# Editing a nanobody against Nonomuraea profilin

The surface this nanobody covers is formed mainly by the helices at the two ends of its target, profilin from Nonomuraea. It mixes hydrophobic side chains with acidic and other polar ones. Every structure and binding outcome described here comes from computation, not measurement.

Target sequence: MDVLQHCVDYDVIGSGKFSSAAVIGLDGELLAASEGYAPSPQERHAIVDGFEDLSRVEAAGLKLCGQKFFFISFTGRSLYLKRGPDGAIVVKIKRSIIVAQYVAPIQAPEAGPILESIADELISAGY

Starting nanobody: QVQLQESGGGLVQAGGSLRLSCAASERIFNTYRLGWFRQAPGREREFLAQISLSGNLRYYAESVKDRTTISRDNAKNTVYLEMNNLNADDTGIYFCAAVPLFGGPKPEEYDYWGQGTQVTVSS

Co-folded model of the target and the binder:
Amino acid sequence: MDVLQHCVDYDVIGSGKFSSAAVIGLDGELLAASEGYAPSPQERHAIVDGFEDLSRVEAAGLKLCGQKFFFISFTGRSLYLKRGPDGAIVVKIKRSIIVAQYVAPIQAPEAGPILESIADELISAGY
Amino acid sequence: QVQLQESGGGLVQAGGSLRLSCAASERIFNTYRLGWFRQAPGREREFLAQISLSGNLRYYAESVKDRTTISRDNAKNTVYLEMNNLNADDTGIYFCAAVPLFGGPKPEEYDYWGQGTQVTVSS
Repeated sequence: MDVLQHCVDYDVIGSGKFSSAAVIGLDGELLAASEGYAPSPQERHAIVDGFEDLSRVEAAGLKLCGQKFFFISFTGRSLYLKRGPDGAIVVKIKRSIIVAQYVAPIQAPEAGPILESIADELISAGY
Repeated sequence: QVQLQESGGGLVQAGGSLRLSCAASERIFNTYRLGWFRQAPGREREFLAQISLSGNLRYYAESVKDRTTISRDNAKNTVYLEMNNLNADDTGIYFCAAVPLFGGPKPEEYDYWGQGTQVTVSS
């Protein structure tokens, strides 16, 4: 049973608030992804490195599947990013990183709590 | 020992509503996702709804999502199912069930089941 793939498809995408999602390992490995969504190896490593050195993400944002998202805020574990009316939330948890994108009219105050709750449940399940 | 106990079933008129309760043990309520299934005569168990441990994630079967609400009351260790605009196809035994975190809608994923409560919809 692939818990992470189930989480992406059922919890993140199934919430109806996210258009795309992935889970990556702390070594940059793609562990799960929604249909048609695969950030490149370079993009995944930039995400991992960004949690080690936030200043680069603050200055340049992150590229996700070829689209550049600009830094908005960091909560200590979660990066909130925007690309025009659309956004992305990147959450580092114990053994993985969740990446999820949302599109207008969905906004961070609606999307954020859902992804943070999913992250909390992943931590409780040992991820 | 009672781990999950449904209540609130009975006879309901077509067009009416059902309001079911599931009392759970403290351990199950605080460590498992809780959901509802039903089984109509001659049919297999059908997933209806699931609520996450936090209560922030609520999932519904497509066939009932427009008239169904799942909720939880942490003070009472209880999960509720409300369903409106009932018809004869809603007749069956309604089960509360518990699944490990990130379990999906398939009955074989659920570790604990209540005994069920009968709902009968008359026309």

Positions are counted sequentially along each chain, not by an antibody scheme. Target residues are always identified as such, and all others belong to the binder, whose binding loops are CDR1, CDR2 and CDR3. Each mutant is compared with the template, the best design so far, which at first is the starting nanobody.

## F to L at position 102

F102 in CDR3 lies against target V3, C7, D11, E121 and L122, with a backbone hydrogen bond to target H6. Does leucine here favour or disfavour binding?

It strongly favours predicted binding, and this mutant becomes the template. L102 keeps the contacts with target H6, E121 and L122 and adds a backbone hydrogen bond to target E121, while L53 loses its own. Q50 and S54 gain hydrogen bonds to target Y10 and S117, respectively. The smaller hydrophobic side chain may let the loops settle more comfortably.

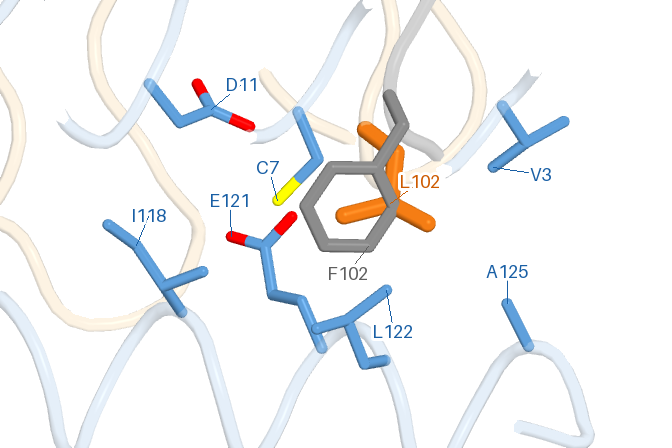
F to L at position 102, with the old side chain gray, the new one orange, and target residues including V3, E121 and L122 blue. Each close-up shows one of several predicted models, with close polar atoms joined by dashes; a bond that most other predictions lack is treated as absent in the text.

## L to R at position 53

L53 in CDR2 only grazes target E121. Does arginine improve binding, or is it a liability?

It improves predicted binding and is carried forward. R53 hydrogen-bonds to target S124, although S54 loses its bond to target S117. A long, positive side chain probably suits this polar, acidic stretch of helix better than leucine does.

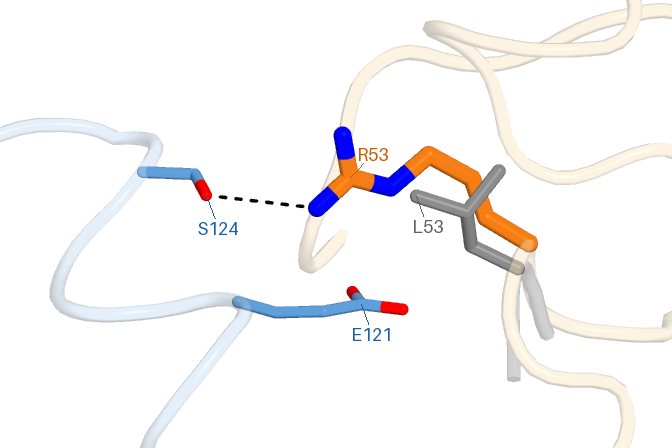
L to R at position 53, beside target E121 and S124.

## T to S at position 31 and N to Y at position 56

T31 in CDR1 has no lasting contact, while N56 in CDR2 hydrogen-bonds to target S117. With serine and tyrosine in their places, does the mutant hold onto the target as well as before?

Yes, it is predicted to hold even better, and both edits join the template. S31 still makes no stable contact, Y56 rests on target P113, and S54 regains its bond to target S117. Position 56 looks the likelier contributor, but neither edit is tested alone.

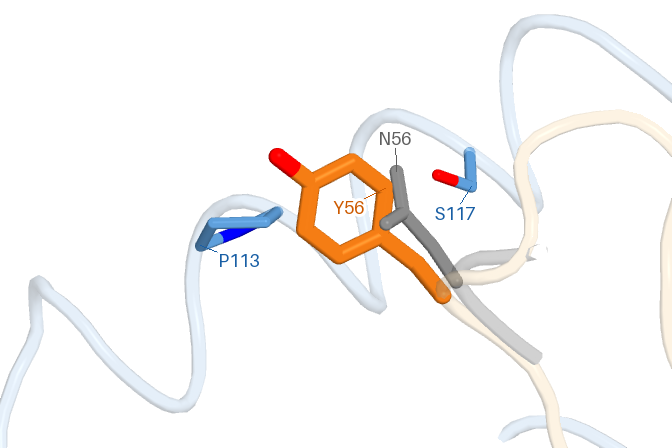
N to Y at position 56, with target P113 and S117.

## Q to I at position 50

Q50 in CDR2 hydrogen-bonds to target Y10. What is the expected outcome of putting isoleucine here?

Probably diminished binding, so the template keeps Q50. I50 finds no steady partner, and L57 slips off target I114. The shorter, branched side chain seems unable to reach the tyrosine as glutamine does.

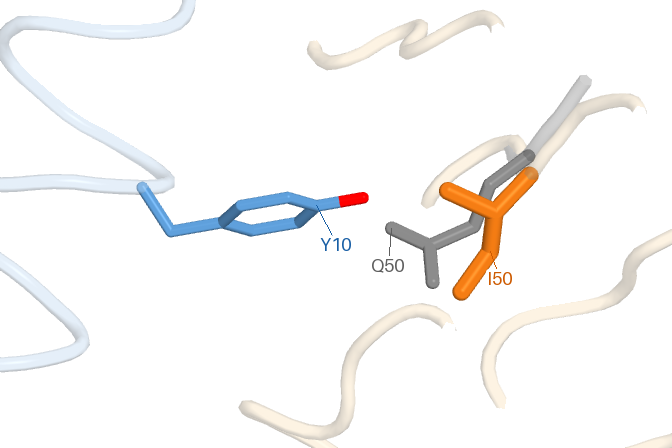
Q to I at position 50, with target Y10.

## Y to W at position 56, L to M at position 101 and G to I at position 104

Y56 rests on target P113. In CDR3, L101 lies against target E121, and G104 brushes target H6 and Y10. True or false: the mutant with these three edits binds less tightly than the template.

True, it is predicted to bind far less tightly and is set aside. W56 spreads over target P113, I114 and S117, M101 stays on target E121, and I104 meets target M1 and H6. However, hydrogen bonds from Q50 to target Y10 and from Y59 to the backbone of target D11 disappear. The added bulk may disturb the fit, though no single edit can be blamed.

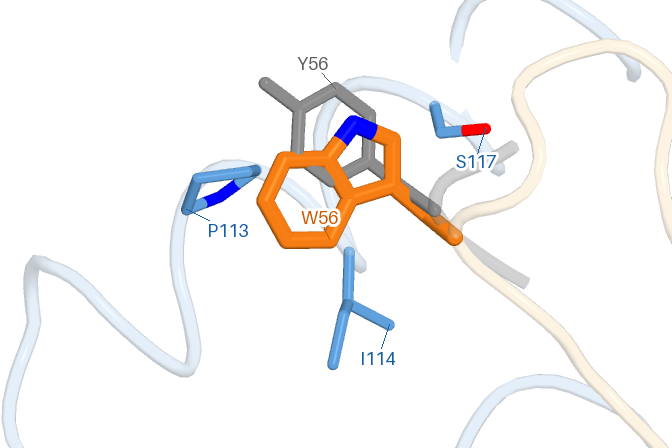
Y to W at position 56, near target P113, I114 and S117.

## R to L at position 33, S to P at position 52 and Y to F at position 59

R33 in CDR1 forms salt bridges with target D11 and E121. In CDR2, S52 skims target E121, while Y59 covers target Y10, D11, G14 and S15 and hydrogen-bonds to that aspartate. Do these edits favour or disfavour binding?

They heavily disfavour predicted binding and are dropped. No reliable bound arrangement emerges, so the new contacts are unknown. Removing the positive charge between two target acids is a plausible cause, but the other edits could contribute.

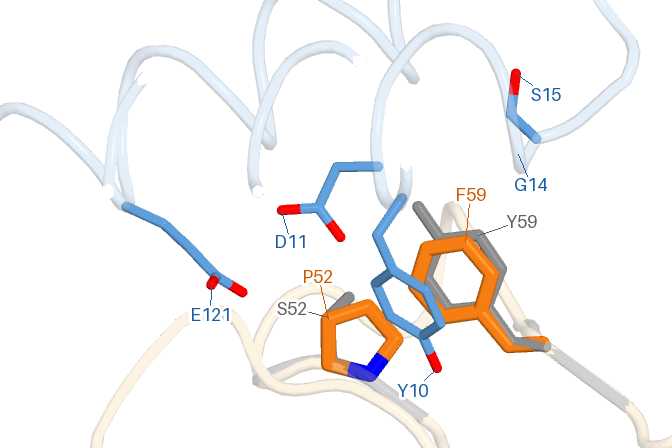
Y to F at position 59 and S to P at position 52, overlaid on the template's pose near target Y10, D11 and E121.

## R to K at position 33 and L to Y at position 101

R33 bridges target D11 and E121, and L101 leans on the same glutamate. With lysine and tyrosine there, does the mutant hold on as well as before?

No, its predicted hold is far weaker, and the template stands. The mutant cannot be placed on the target with confidence. Lysine keeps the charge but may not span both acids as arginine's broad tip does, or tyrosine may crowd the site.

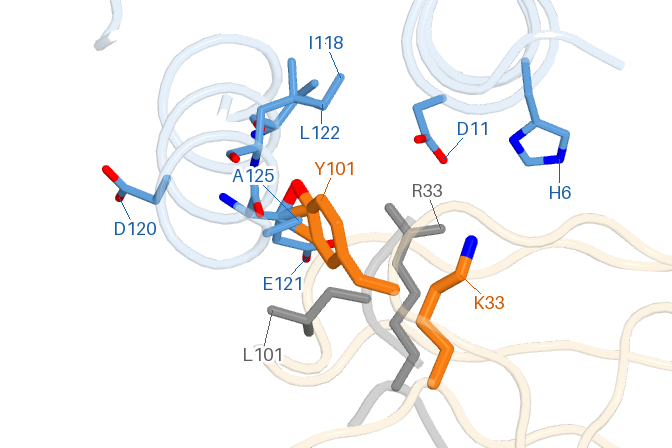
L to Y at position 101 and R to K at position 33, with target residues including D11, D120 and E121.

## Q to W at position 50 and G to F at position 103

Q50 hydrogen-bonds to target Y10, and G103 in CDR3 lightly touches target H6 and Y10. What is the expected outcome of placing aromatic rings at both positions?

Probably much diminished binding, so neither edit is kept. W50 only grazes target Y10 and D11, and F103 only grazes target H6. Y59 loses its hold on target D11. The rings appear to add bulk without finding a surface to nestle against.

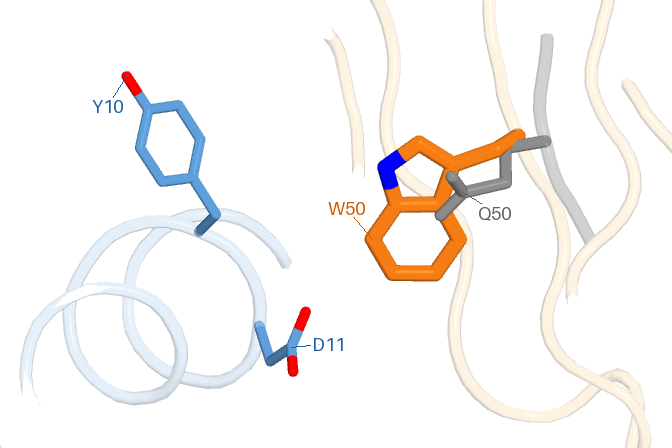
Q to W at position 50, beside target Y10 and D11.

## L to F at position 102

L102 sits against target E121 and L122, with backbone hydrogen bonds to target H6 and E121. True or false: restoring phenylalanine gives looser binding than the template's.

True, modelled binding is far looser, and leucine stays. F102 reaches target V3 and C7 again but gives up the backbone bond to target E121, and Q50 loses its bond to target Y10. This mirrors the first mutant and suggests that the ring fits this spot less well.

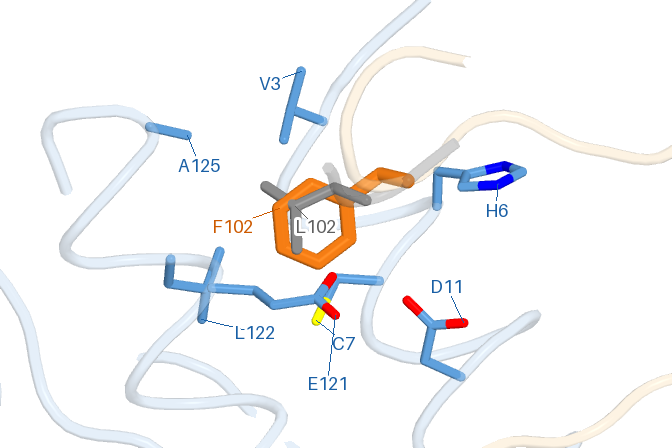
L to F at position 102, among target V3, H6, C7, E121 and L122.

## S to A at position 54, L to N at position 102 and G to W at position 103

S54 in CDR2 hydrogen-bonds to target S117, L102 engages target H6, E121 and L122, and G103 skims target H6 and Y10. Does this combination favour or disfavour binding?

It sharply disfavours computed binding and is discarded. The binder shifts, leaving A54 scarcely in contact, N102 against target H6 alone and W103 without a stable partner. A lost hydrogen bond, lost hydrophobic packing and a bulkier loop could each play a part.

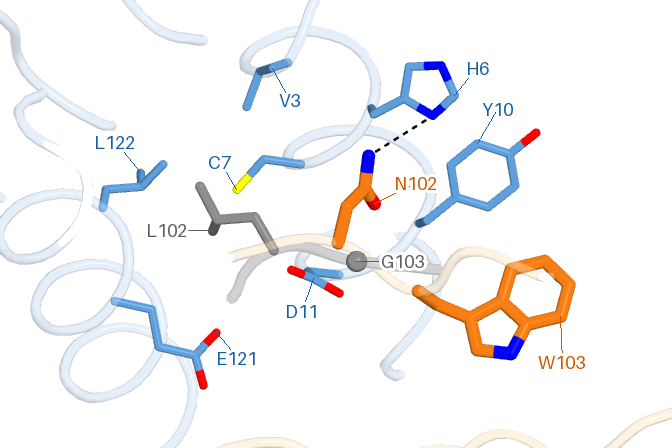
L to N at position 102 and G to W at position 103, near target H6, Y10, E121 and L122.

## S to P at position 54

S54 shares a hydrogen bond with target S117. Does proline in its place favour or disfavour binding?

It is predicted to disfavour binding greatly, so serine remains. P54 merely brushes target S117 and E121, and Y59 leaves target S15. Proline has neither a hydroxyl nor a backbone NH, and its ring may also strain CDR2.

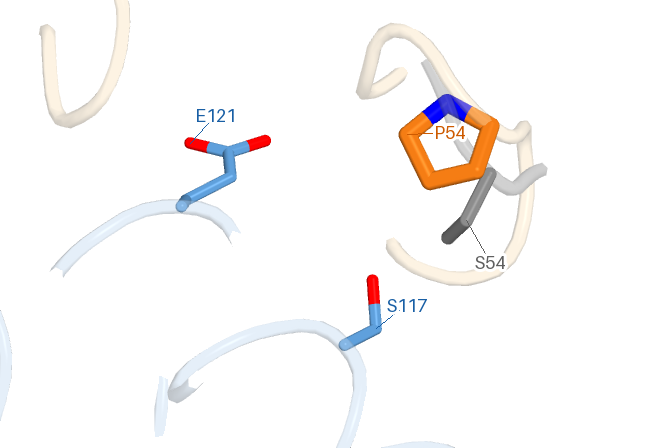
S to P at position 54, with target S117 and E121.

## G to V at position 104

G104 makes only glancing contact with target H6 and Y10. Does valine improve binding, or is it a liability?

It is a predicted liability and is not kept. V104 does settle against target Y10, but L57 leaves target I114, and Y59 loses target G14 and its bond to the backbone of target D11. A side chain here may nudge the rest of the interface out of place.

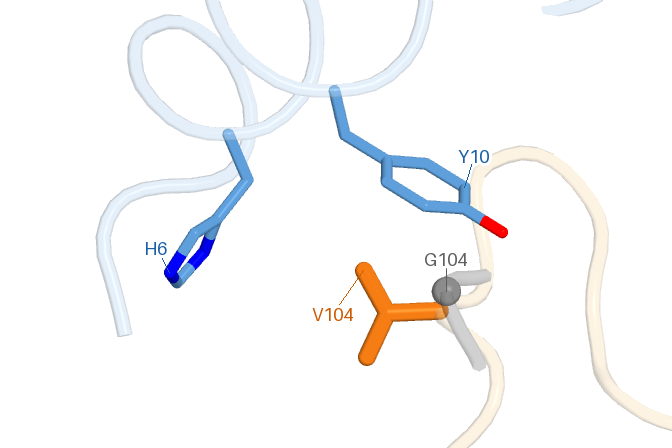
G to V at position 104, beside target H6 and Y10.

## Q to M at position 50 and L to K at position 102

Q50 bonds to target Y10, while L102 contacts target H6, E121 and L122. With methionine and lysine substituted, does the mutant hold on as well as the template?

No, it is expected to hold far less well, and the template is unchanged. There is no dependable complex to inspect. A charge beside target L122 could be costly despite the nearby acids, and methionine lacks glutamine's amide, but the effects cannot be separated.

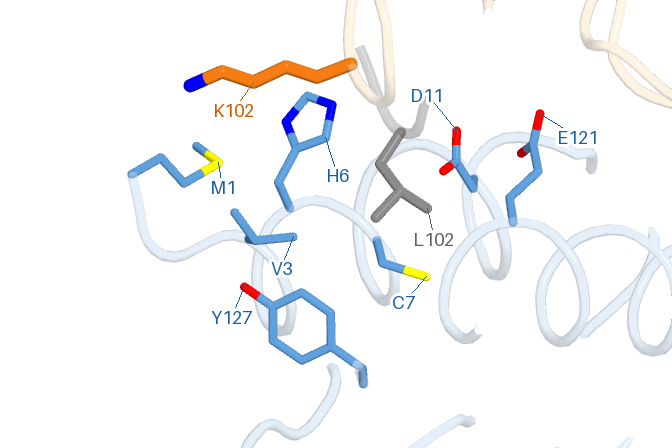
L to K at position 102, with target V3, H6, C7, E121 and Y127.

## G to P at position 103

G103 just reaches target H6 and Y10. What is the expected outcome of proline here?

Probably greatly diminished binding, so glycine stays. P103 presses on target Y10, but the binder shifts, breaking the Q50 bond to that tyrosine and moving L57 from target I114 to target D11. The loop likely depends on glycine's small size or backbone freedom.

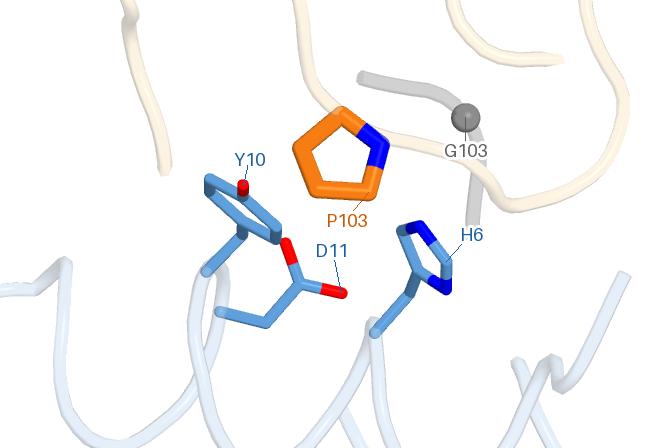
G to P at position 103, near target H6, Y10 and D11.

## Y to Q at position 56, L to Y at position 57 and L to M at position 101

Y56 touches target P113, its CDR2 neighbour L57 lies on target I114 and I118, and L101 meets target E121. True or false: this mutant binds less tightly than the template.

True, by a wide predicted margin, and it is set aside. Its placement on the target is too uncertain to reveal a cause. Tyrosine may be too large for the site of L57, but that edit is not isolated.

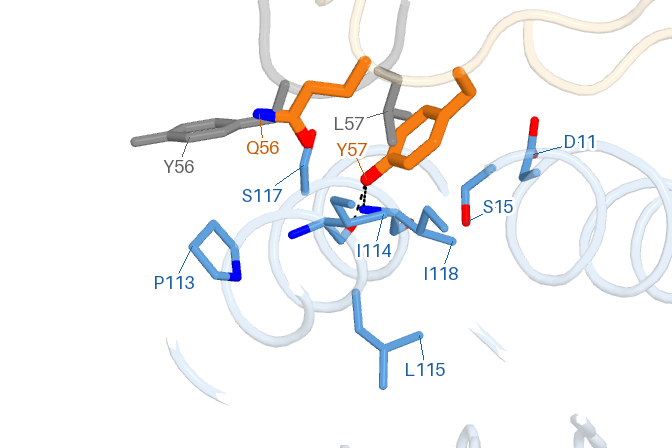
L to Y at position 57 and Y to Q at position 56, with target P113, I114, S117 and I118.

## Y to E at position 56

Y56 lies against target P113. Does glutamate here favour or disfavour binding?

It does neither: predicted binding is about the same, and the template keeps Y56. E56 rests on target S117 instead, while L57 gains contact with that serine and Q50 with target Y10. An aromatic ring at position 56 therefore seems optional.

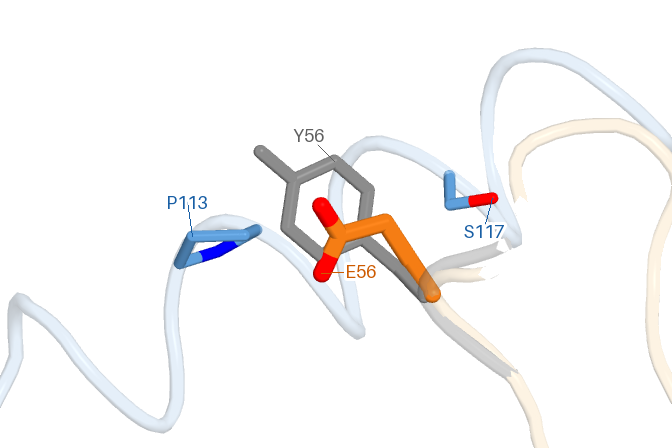
Y to E at position 56, beside target P113 and S117.

## Y to R at position 32, G to D at position 55 and Y to G at position 59

Y32 in CDR1 and G55 in CDR2 have no lasting contacts. Y59 covers target Y10, D11, G14 and S15 and hydrogen-bonds to the aspartate's side chain and backbone. Do these edits improve binding, or are they a liability?

They improve predicted binding, and all three enter the template. R32 and D55 make no steady contacts, and G59 hardly reaches target Y10. Q50 trades its hydrogen bond to that tyrosine for packing, L101 gains target S124, L102 gains target V3, and L57 loses target I114. Removing the large side chain may let CDR3 sit closer, but the contacts do not clearly explain the gain or credit any one edit.

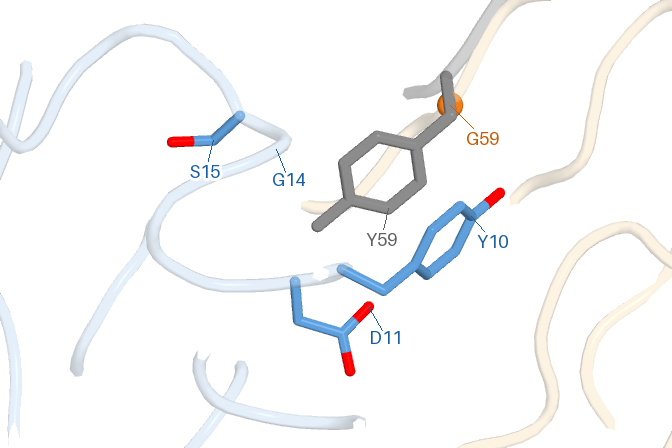
Y to G at position 59, with target Y10, D11, G14 and S15.

## L to Q at position 102

L102 now nestles among target V3, E121, L122, A125 and Y127, with a backbone hydrogen bond to the glutamate. Does the glutamine mutant hold on as well as before?

No, its computed hold is far weaker, so leucine is retained. No trustworthy bound structure results. Glutamine is close to leucine in size, which suggests that its polarity suits this largely hydrophobic patch poorly.

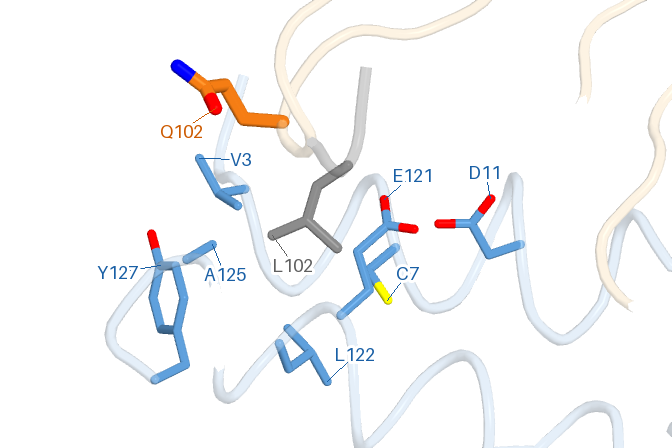
L to Q at position 102, overlaid on the template's pose among target V3, E121, L122, A125 and Y127.

## The best design and what this target wants

The best design overall is the last template: QVQLQESGGGLVQAGGSLRLSCAASERIFNSRRLGWFRQAPGREREFLAQISRSDYLRGYAESVKDRTTISRDNAKNTVYLEMNNLNADDTGIYFCAAVPLLGGPKPEEYDYWGQGTQVTVSS

It carries T to S at position 31, Y to R at position 32, L to R at position 53, G to D at position 55, N to Y at position 56, Y to G at position 59 and F to L at position 102. Its predicted binding is far better than the starting nanobody's, and its interface is modelled with confidence.

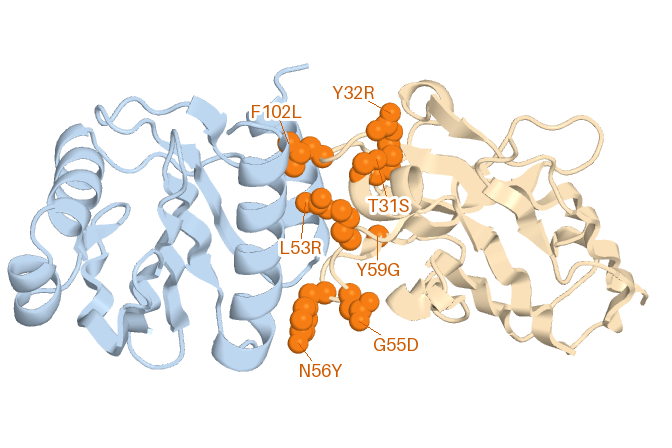
The whole final complex, with the target pale blue, the binder pale orange and side chains that differ from the start as orange spheres.

The predictions favour leucine at position 102, tucked between the target's terminal helices, over aromatic, polar or charged replacements. They also favour keeping R33 paired with target D11 and E121, although it is only ever edited alongside other positions.

Around this centre, they favour polar side chains that reach a partner: Q50 at target Y10, R53 at target S124 and S54 at target S117. Further packing comes from L57 on target I118, L101 on target E121 and S124, and P105 on target Y10. Position 56 accepts tyrosine or glutamate, and Y59 is dispensable, at least in the company of R32 and D55.

The predictions argue against proline at position 54, hydrophobic replacements for Q50, and side chains added at G103 or G104. A new contact at either glycine position comes with losses elsewhere, so an edit is best judged by how the whole interface responds.